Editing a minibinder against a Nocardia ketosteroid isomerase family protein

The target is a ketosteroid isomerase family protein from an unclassified Nocardia.

Target sequence: MSATPHRERDLEAVRFQRSRGRSFTTLYFAQLTARQSTLELWYAEDAQLTVGDTPYVGTTAIFEQLVRFPQAGYNVNAIDVQSDIASSTLLRATGNLMLDGTPDARPFETSFTLNSSSMIADQTFQGI

Starting binder: MKKELEDFLKEKIKIVKKLIKAIDKIIKTDGNNPEDKKQIFRYIIQLILNLADILEAIKELEKQ

A model of the two together, with the target as the first chain:
Amino acid sequence: MSATPHRERDLEAVRFQRSRGRSFTTLYFAQLTARQSTLELWYAEDAQLTVGDTPYVGTTAIFEQLVRFPQAGYNVNAIDVQSDIASSTLLRATGNLMLDGTPDARPFETSFTLNSSSMIADQTFQGI
Amino acid sequence: MKKELEDFLKEKIKIVKKLIKAIDKIIKTDGNNPEDKKQIFRYIIQLILNLADILEAIKELEKQ
């Protein structure tokens, strides 16, 4: 019928973290699709973005690579968050991107490591 | 979960206070040069991200 108190607390924590992740990714992808230069400032100064197998280090290099992504809309279908409430956050977002002017949908995945200030310390991006 | 959310909120409020103090310090000393303006923007981005976490925690506390 209903879950035990311990299981209910675990489910509540998962829903909370997923809601945080949804809010973060909604803002992130709005900035990315608009190519807002302030997106550069979401990254910690020594952050690393890996696209496929290629790393880019530092906020300037990261943003320069992000604006080279093809113009697309991003639909985030699933969010997984691995964190206790008080520590750094591992956030994995998966979904489909749709290139402007085509009916093609491509699967994408990005994972973020957020530090205690919610800045991006590490990110991987696949499918672009 | 209520206690954990309250602790999370307390830590985030500490971070927000620290960020506001850092911004205020720059403005009071002379915030017009380009490097100070960039640092203020960086603190503002951090502030926005941590405030979003606070809002999510408050929303979740209302469900408890």

Every structure and binding effect described here comes from computation, with nothing measured.

Round 1 puts methionine in place of the binder's Ala57, which rests against the target's Phe16. Should we expect the binder to improve?

Result: No, expect a large decline. The variant has no reliable pose on the target. The space beside Phe16 may be too tight for a long side chain.

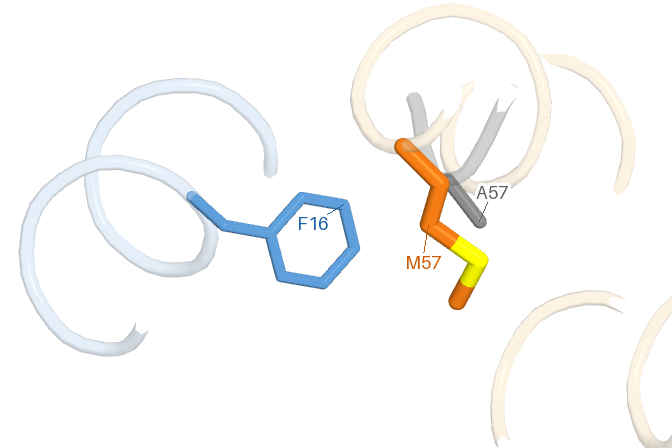
Methionine in place of Ala57 beside the target's Phe16, with the old side chain gray, the new one orange and target residues blue. The close-ups each come from a single predicted structure, whose polar contacts are dashed; the text goes by what most predictions agree on, which may be fewer bonds.

Round 2 tries glutamine in place of Lys12. This binder lysine hydrogen-bonds to the target's Ser118 and Ser116 backbone, close to the like-charged Arg20. Does the edit improve or worsen predicted binding?

Result: It worsens it sharply, leaving the binder's placement uncertain. Lysine's reach and hydrogen bonds probably outweigh any repulsion from Arg20.

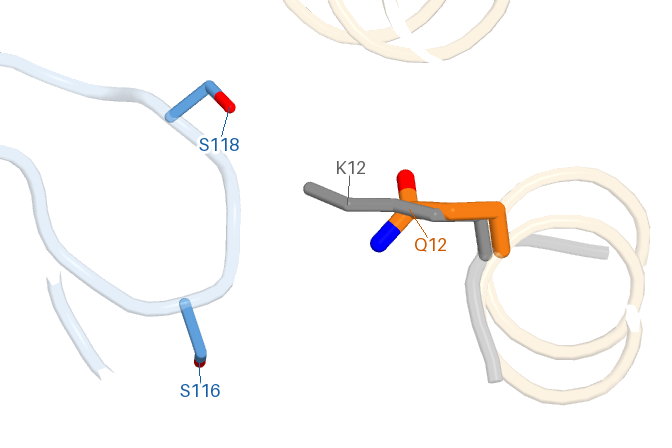
Glutamine in place of Lys12, overlaid on the earlier pose, with the target's Ser116 and Ser118.

Round 3 uses glutamate in place of the binder's Asn50, which lies against the target's Ser117 and hydrogen-bonds to its backbone. Is the binder expected to hold on any differently?

Result: Yes, it is predicted to lose hold, and no dependable pose emerges. Glutamate is longer and, unlike asparagine, cannot donate a hydrogen bond, so it may suit this loop poorly.

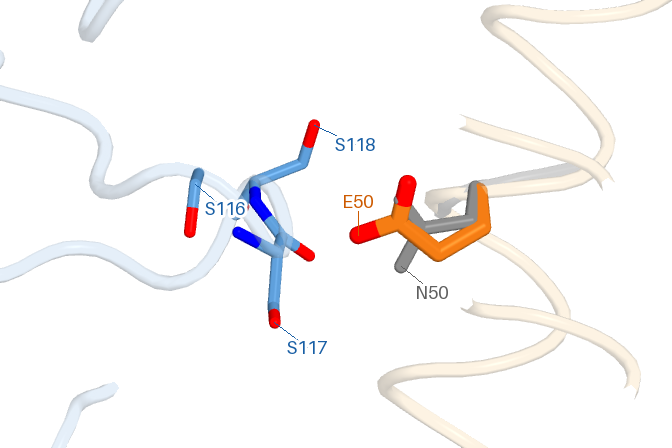
Glutamate in place of Asn50, overlaid on the earlier pose, with the target's Ser116, Ser117 and Ser118.

Round 4 puts tyrosine in place of the binder's Leu49, which nestles against the target's Phe24, Trp42 and Ser118. Gain, loss or no change?

Result: A predicted loss, with no trustworthy pose. A rigid ring tipped with a hydroxyl may not fit this largely hydrophobic spot.

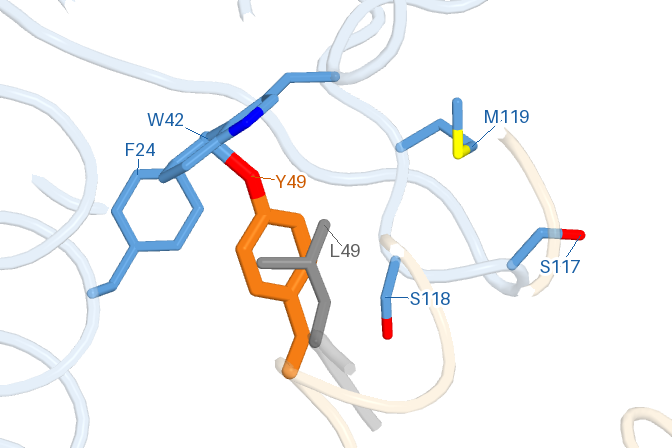
Tyrosine in place of Leu49, with the target's Phe24, Trp42 and Ser117 through Met119.

Round 5 combines phenylalanine in place of that same Leu49 with glutamate in place of the binder's Asp53. The aspartate forms a salt bridge with the target's Arg20 and a hydrogen bond with Ser118. Does the modelled binder attach better?

Result: No, it attaches less well, and its position is unresolved. Both side chains grow, so crowding is plausible, but neither edit can be blamed individually.

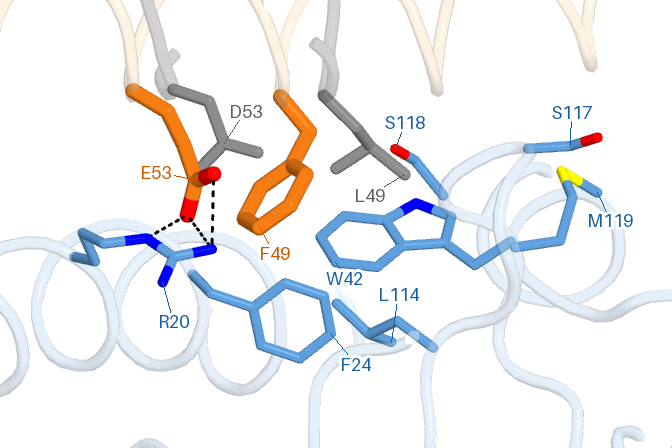
Phenylalanine in place of Leu49 and glutamate in place of Asp53, with target residues including Arg20, Phe24, Trp42 and Ser118.

Round 6 pairs leucine in place of Ile44 with lysine in place of Gln46. The binder's Ile44 has no lasting target contact, while Gln46 leans on the target's Met119. Going by the predictions, would I regret ordering this?

Result: Not really; predicted binding is about the same. Leu44 also stays clear of the target, and Lys46 touches Ser117 as well as Met119, to no evident benefit. The starting binder remains the best design so far.

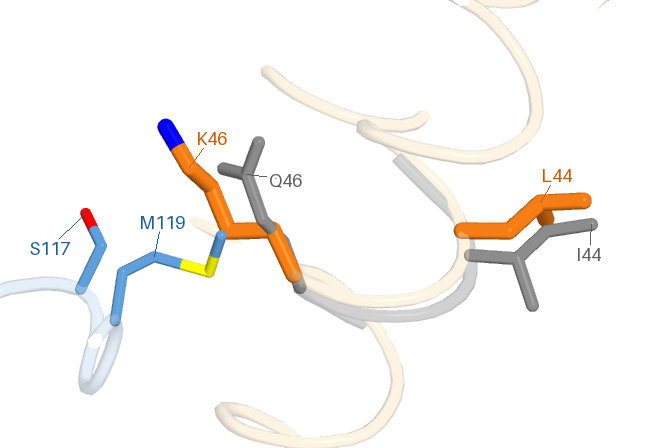
Lysine in place of Gln46 and leucine in place of Ile44, with the target's Ser117 and Met119.

Round 7 introduces methionine in place of the binder's Ala52, which makes no consistent contact with the target. Should we expect an improvement?

Result: Yes, improvement is expected. Met52 reaches the target's Ser23 and Leu27, probably covering surface that alanine is too short to touch. This becomes the best design so far, and Met52 carries forward.

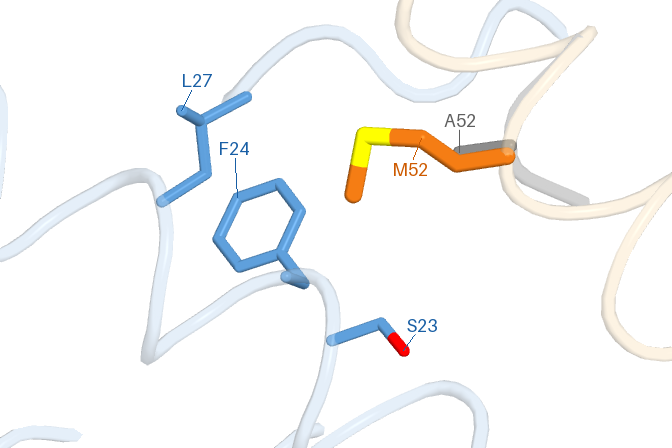
Methionine in place of Ala52, with the target's Ser23, Phe24 and Leu27.

Round 8 tries serine in place of the binder's Ile48, which only grazes the target's Leu27. Does that help or hurt predicted binding?

Result: It hurts. Ser48 loses that contact, although the binder's Phe41 now meets the target's Thr38 and Met52 meets Phe24. Isoleucine may supply useful hydrophobic bulk at the interface's edge or support the binder's own fold.

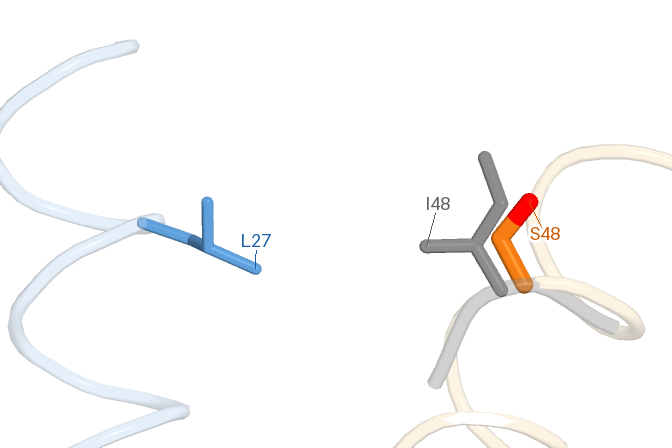
Serine in place of Ile48, with the target's Leu27.

Round 9 puts arginine in place of Lys12 and methionine in place of Leu49. In the best design so far, Lys12 bonds to the target's Ser118 near Arg20, and Leu49 touches Phe24, Trp42 and Ser118. Does the modelled grip change?

Result: Yes, it weakens. Met49 keeps leucine's partners, but Arg12 loses the hydrogen bond while staying near Arg20. The binder's Phe8 also leaves the target's Ile85, and Asn50 loses its bond to Ser117. Arginine is the likelier culprit, though the paired edits leave that open.

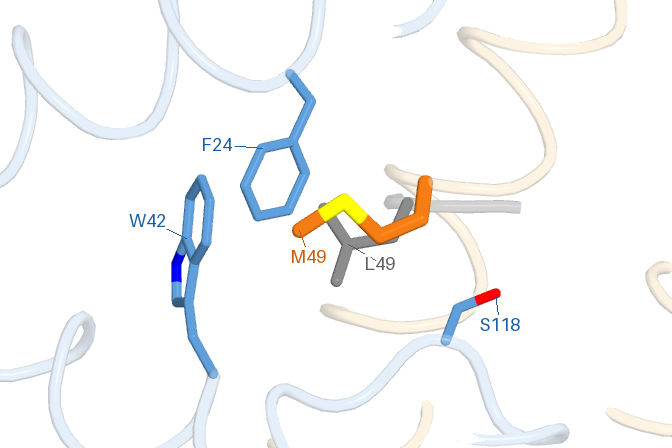
Methionine in place of Leu49, with the target's Phe24, Trp42 and Ser118.

Round 10 brings alanine in place of Glu60 and arginine in place of Lys63. The binder's Glu60 lies on the target's Phe16, while Lys63 has no regular partner on the target. Gain, loss or no change?

Result: A predicted gain. Ala60 still touches Phe16, and Arg63 forms a salt bridge with the target's Glu12 while resting against Arg15 despite their shared charge. The bridge could help, as could removing an acid from beside an aromatic ring, but the credit cannot be divided. Both edits join the best design so far.

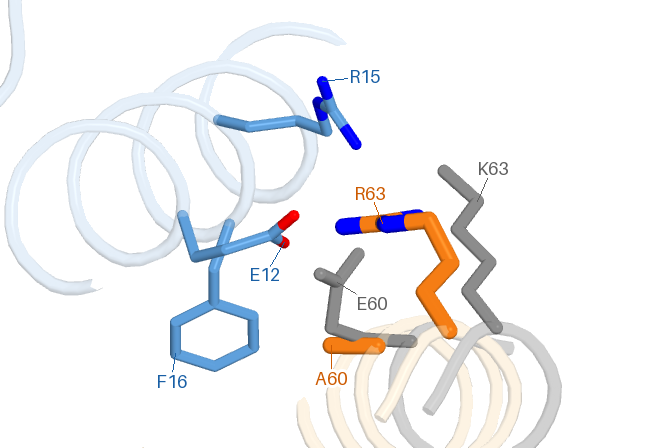
Arginine in place of Lys63 and alanine in place of Glu60, with the target's Glu12, Arg15 and Phe16.

Round 11 uses leucine in place of the binder's Met1, currently touching the target's Arg9 and Ala13. Is the binder predicted to attach better?

Result: No, about as before. Leu1 keeps both contacts and adds the target's Glu12. This chain end seems to accept either hydrophobic residue, and Met1 stays.

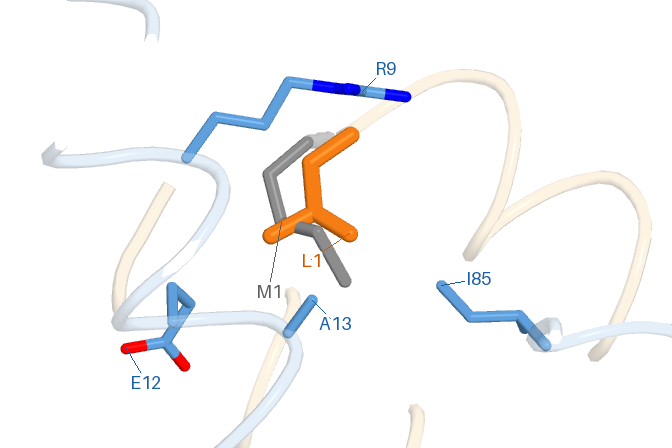
Leucine in place of Met1, with the target's Arg9, Glu12, Ala13 and Ile85.

Round 12 puts histidine in place of the binder's Glu56, which lies against the target's Phe16, Ser19 and Arg20 and hydrogen-bonds to Ser19 and Ser23. Is this an order I should expect to regret?

Result: No, predicted binding improves. His56 keeps those contacts, presses against Ser23 and adds a hydrogen bond to the Ser19 backbone. Its ring seems to combine a flat packing surface with well-placed polar atoms. Elsewhere, the binder's Glu4 forms a salt bridge with the target's Arg9, and Leu5 meets Ile85. His56 is kept in the best design so far.

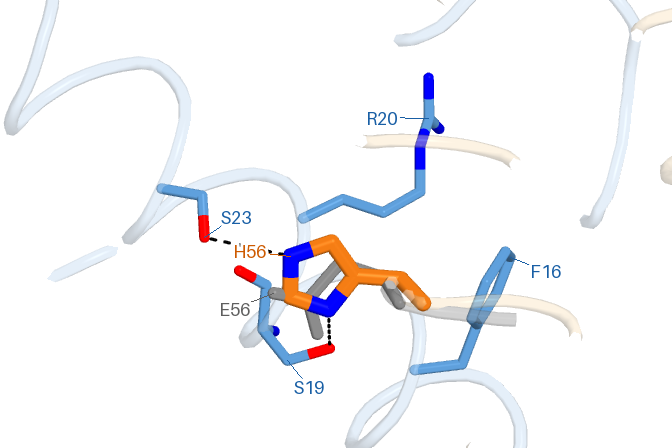
Histidine in place of Glu56, with the target's Phe16, Ser19, Arg20 and Ser23.

Round 13 tries asparagine in place of the binder's Asp53, the partner of the target's Arg20 and Ser118. Should we expect the binder to improve?

Result: No, expect a decline. Asn53 hydrogen-bonds to both, but the salt bridge is gone, which suggests that the charge matters. The binder's Met1, Leu5 and Phe8 also lose the target's Ile85. New links from the binder's Arg42 to Glu45 and from Asn50 to Ser118 do not compensate.

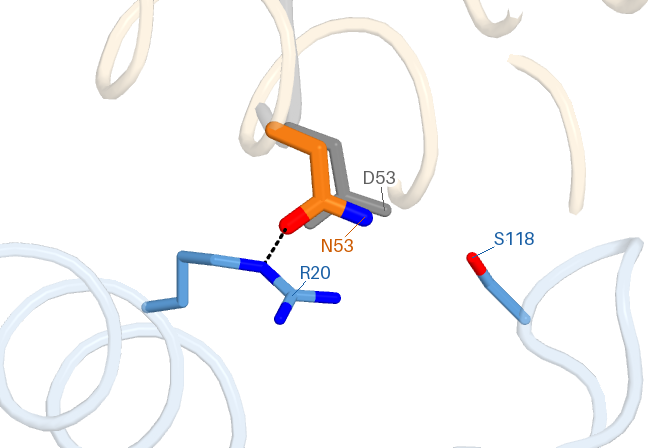
Asparagine in place of Asp53, with the target's Arg20 and Ser118.

Round 14 places isoleucine at the binder's Gln46, against the target's Met119. Is predicted binding better or worse?

Result: Worse. Ile46 still touches Met119, so the local contacts do not explain it. Farther away, the binder's Lys38 loses its salt bridge with the target's Glu40 and its contact with Leu41. Since lysine is tolerated in round 6, position 46 may prefer a flexible side chain with a polar tip.

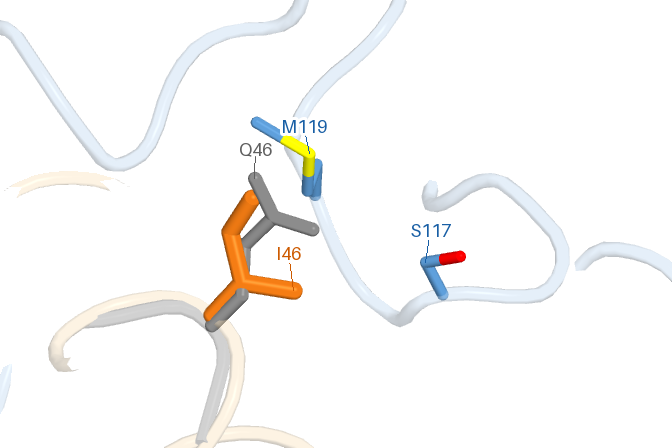
Isoleucine in place of Gln46, with the target's Ser117 and Met119.

Round 15 puts tyrosine in place of the binder's Lys12, which bonds to the target's Ser116 backbone and Ser118 beside Arg20. Does the binder hold on any differently in the model?

Result: Yes, it holds far less well. Tyr12 makes no stable target contact. The binder's Glu11 gains a hydrogen bond to Ser117, Met1 shifts from the target's Glu12 and Ile85 to Phe16, and Glu4 loses Arg9. As with glutamine and arginine, the replacement apparently cannot reproduce lysine's bonds to this loop.

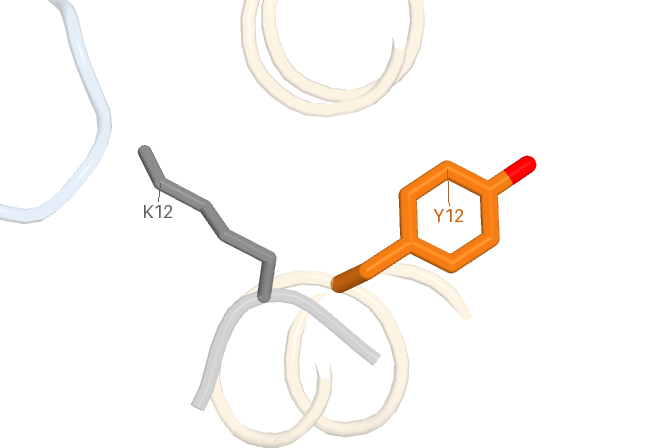
Tyrosine in place of Lys12, with the old binder overlaid on the new pose and no target residue near enough to draw.

Round 16 combines valine in place of Ile15 with glutamate in place of Lys18. The binder's Ile15 brushes the target's Ser116 and Ser117, while Lys18 has no sustained target contact. Gain, loss or no change?

Result: A large predicted loss. Val15 brushes only Ser117, Glu18 stays off the target, and the binder's Asp53 now also packs against Arg20. These small shifts do not account for the drop. Either edit might disturb the binder's first helix.

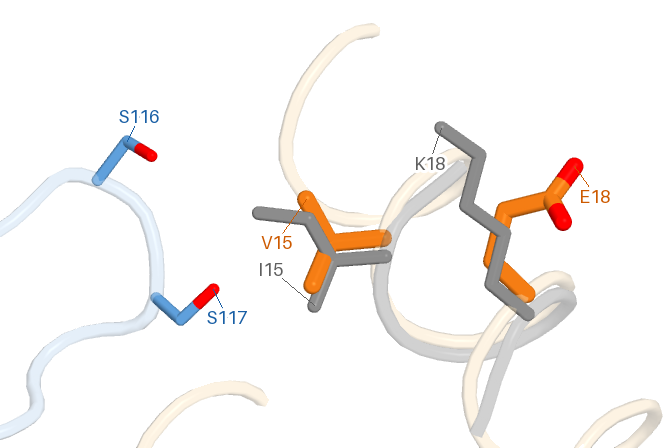
Valine in place of Ile15 and glutamate in place of Lys18, with the target's Ser116 and Ser117.

The best design overall comes from round 12 and carries Met52, His56, Ala60 and Arg63. It is predicted to bind far better than the starting design, with a confidently modelled interface.

Final binder: MKKELEDFLKEKIKIVKKLIKAIDKIIKTDGNNPEDKKQIFRYIIQLILNLMDILHAIKALERQ

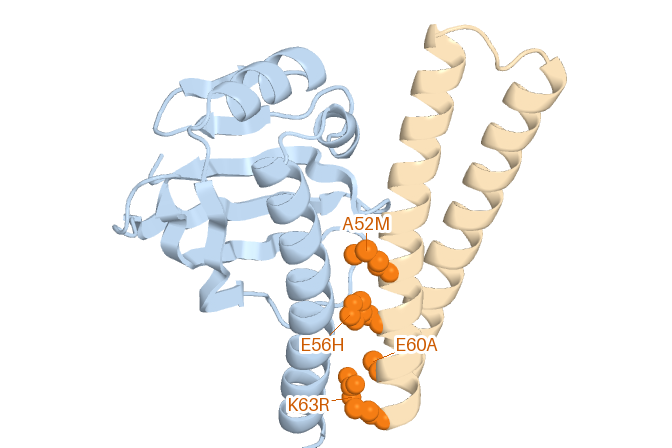
The final complex, with the target pale blue, the binder pale orange and side chains that differ from the start as orange spheres.

The predictions favor a binder that covers this target's aromatic patches with closely fitting side chains. The binder's Leu5, Phe8, Ala57 and Ala60 surround the target's Phe16, while Leu49 meets Phe24 and Trp42, with Ile45 also on Trp42. Beside the target's Ser19 and Ser23, they favor a hydrogen-bonding histidine at binder position 56, and near Ser23 a long hydrophobic methionine at 52.

The favored polar anchors are lysine at 12 and asparagine at 50 for the target's Ser116 to Ser118 stretch, and a negatively charged aspartate at 53 for Arg20. Arginine at 63, facing the target's Glu12, is favored together with alanine at 60.

The predictions argue against replacing Lys12, enlarging Ala57, or putting an aromatic ring at 49, glutamate at 50, serine at 48 or isoleucine at 46. They also disfavor valine at 15 combined with glutamate at 18, even though those positions have little or no contact with the target.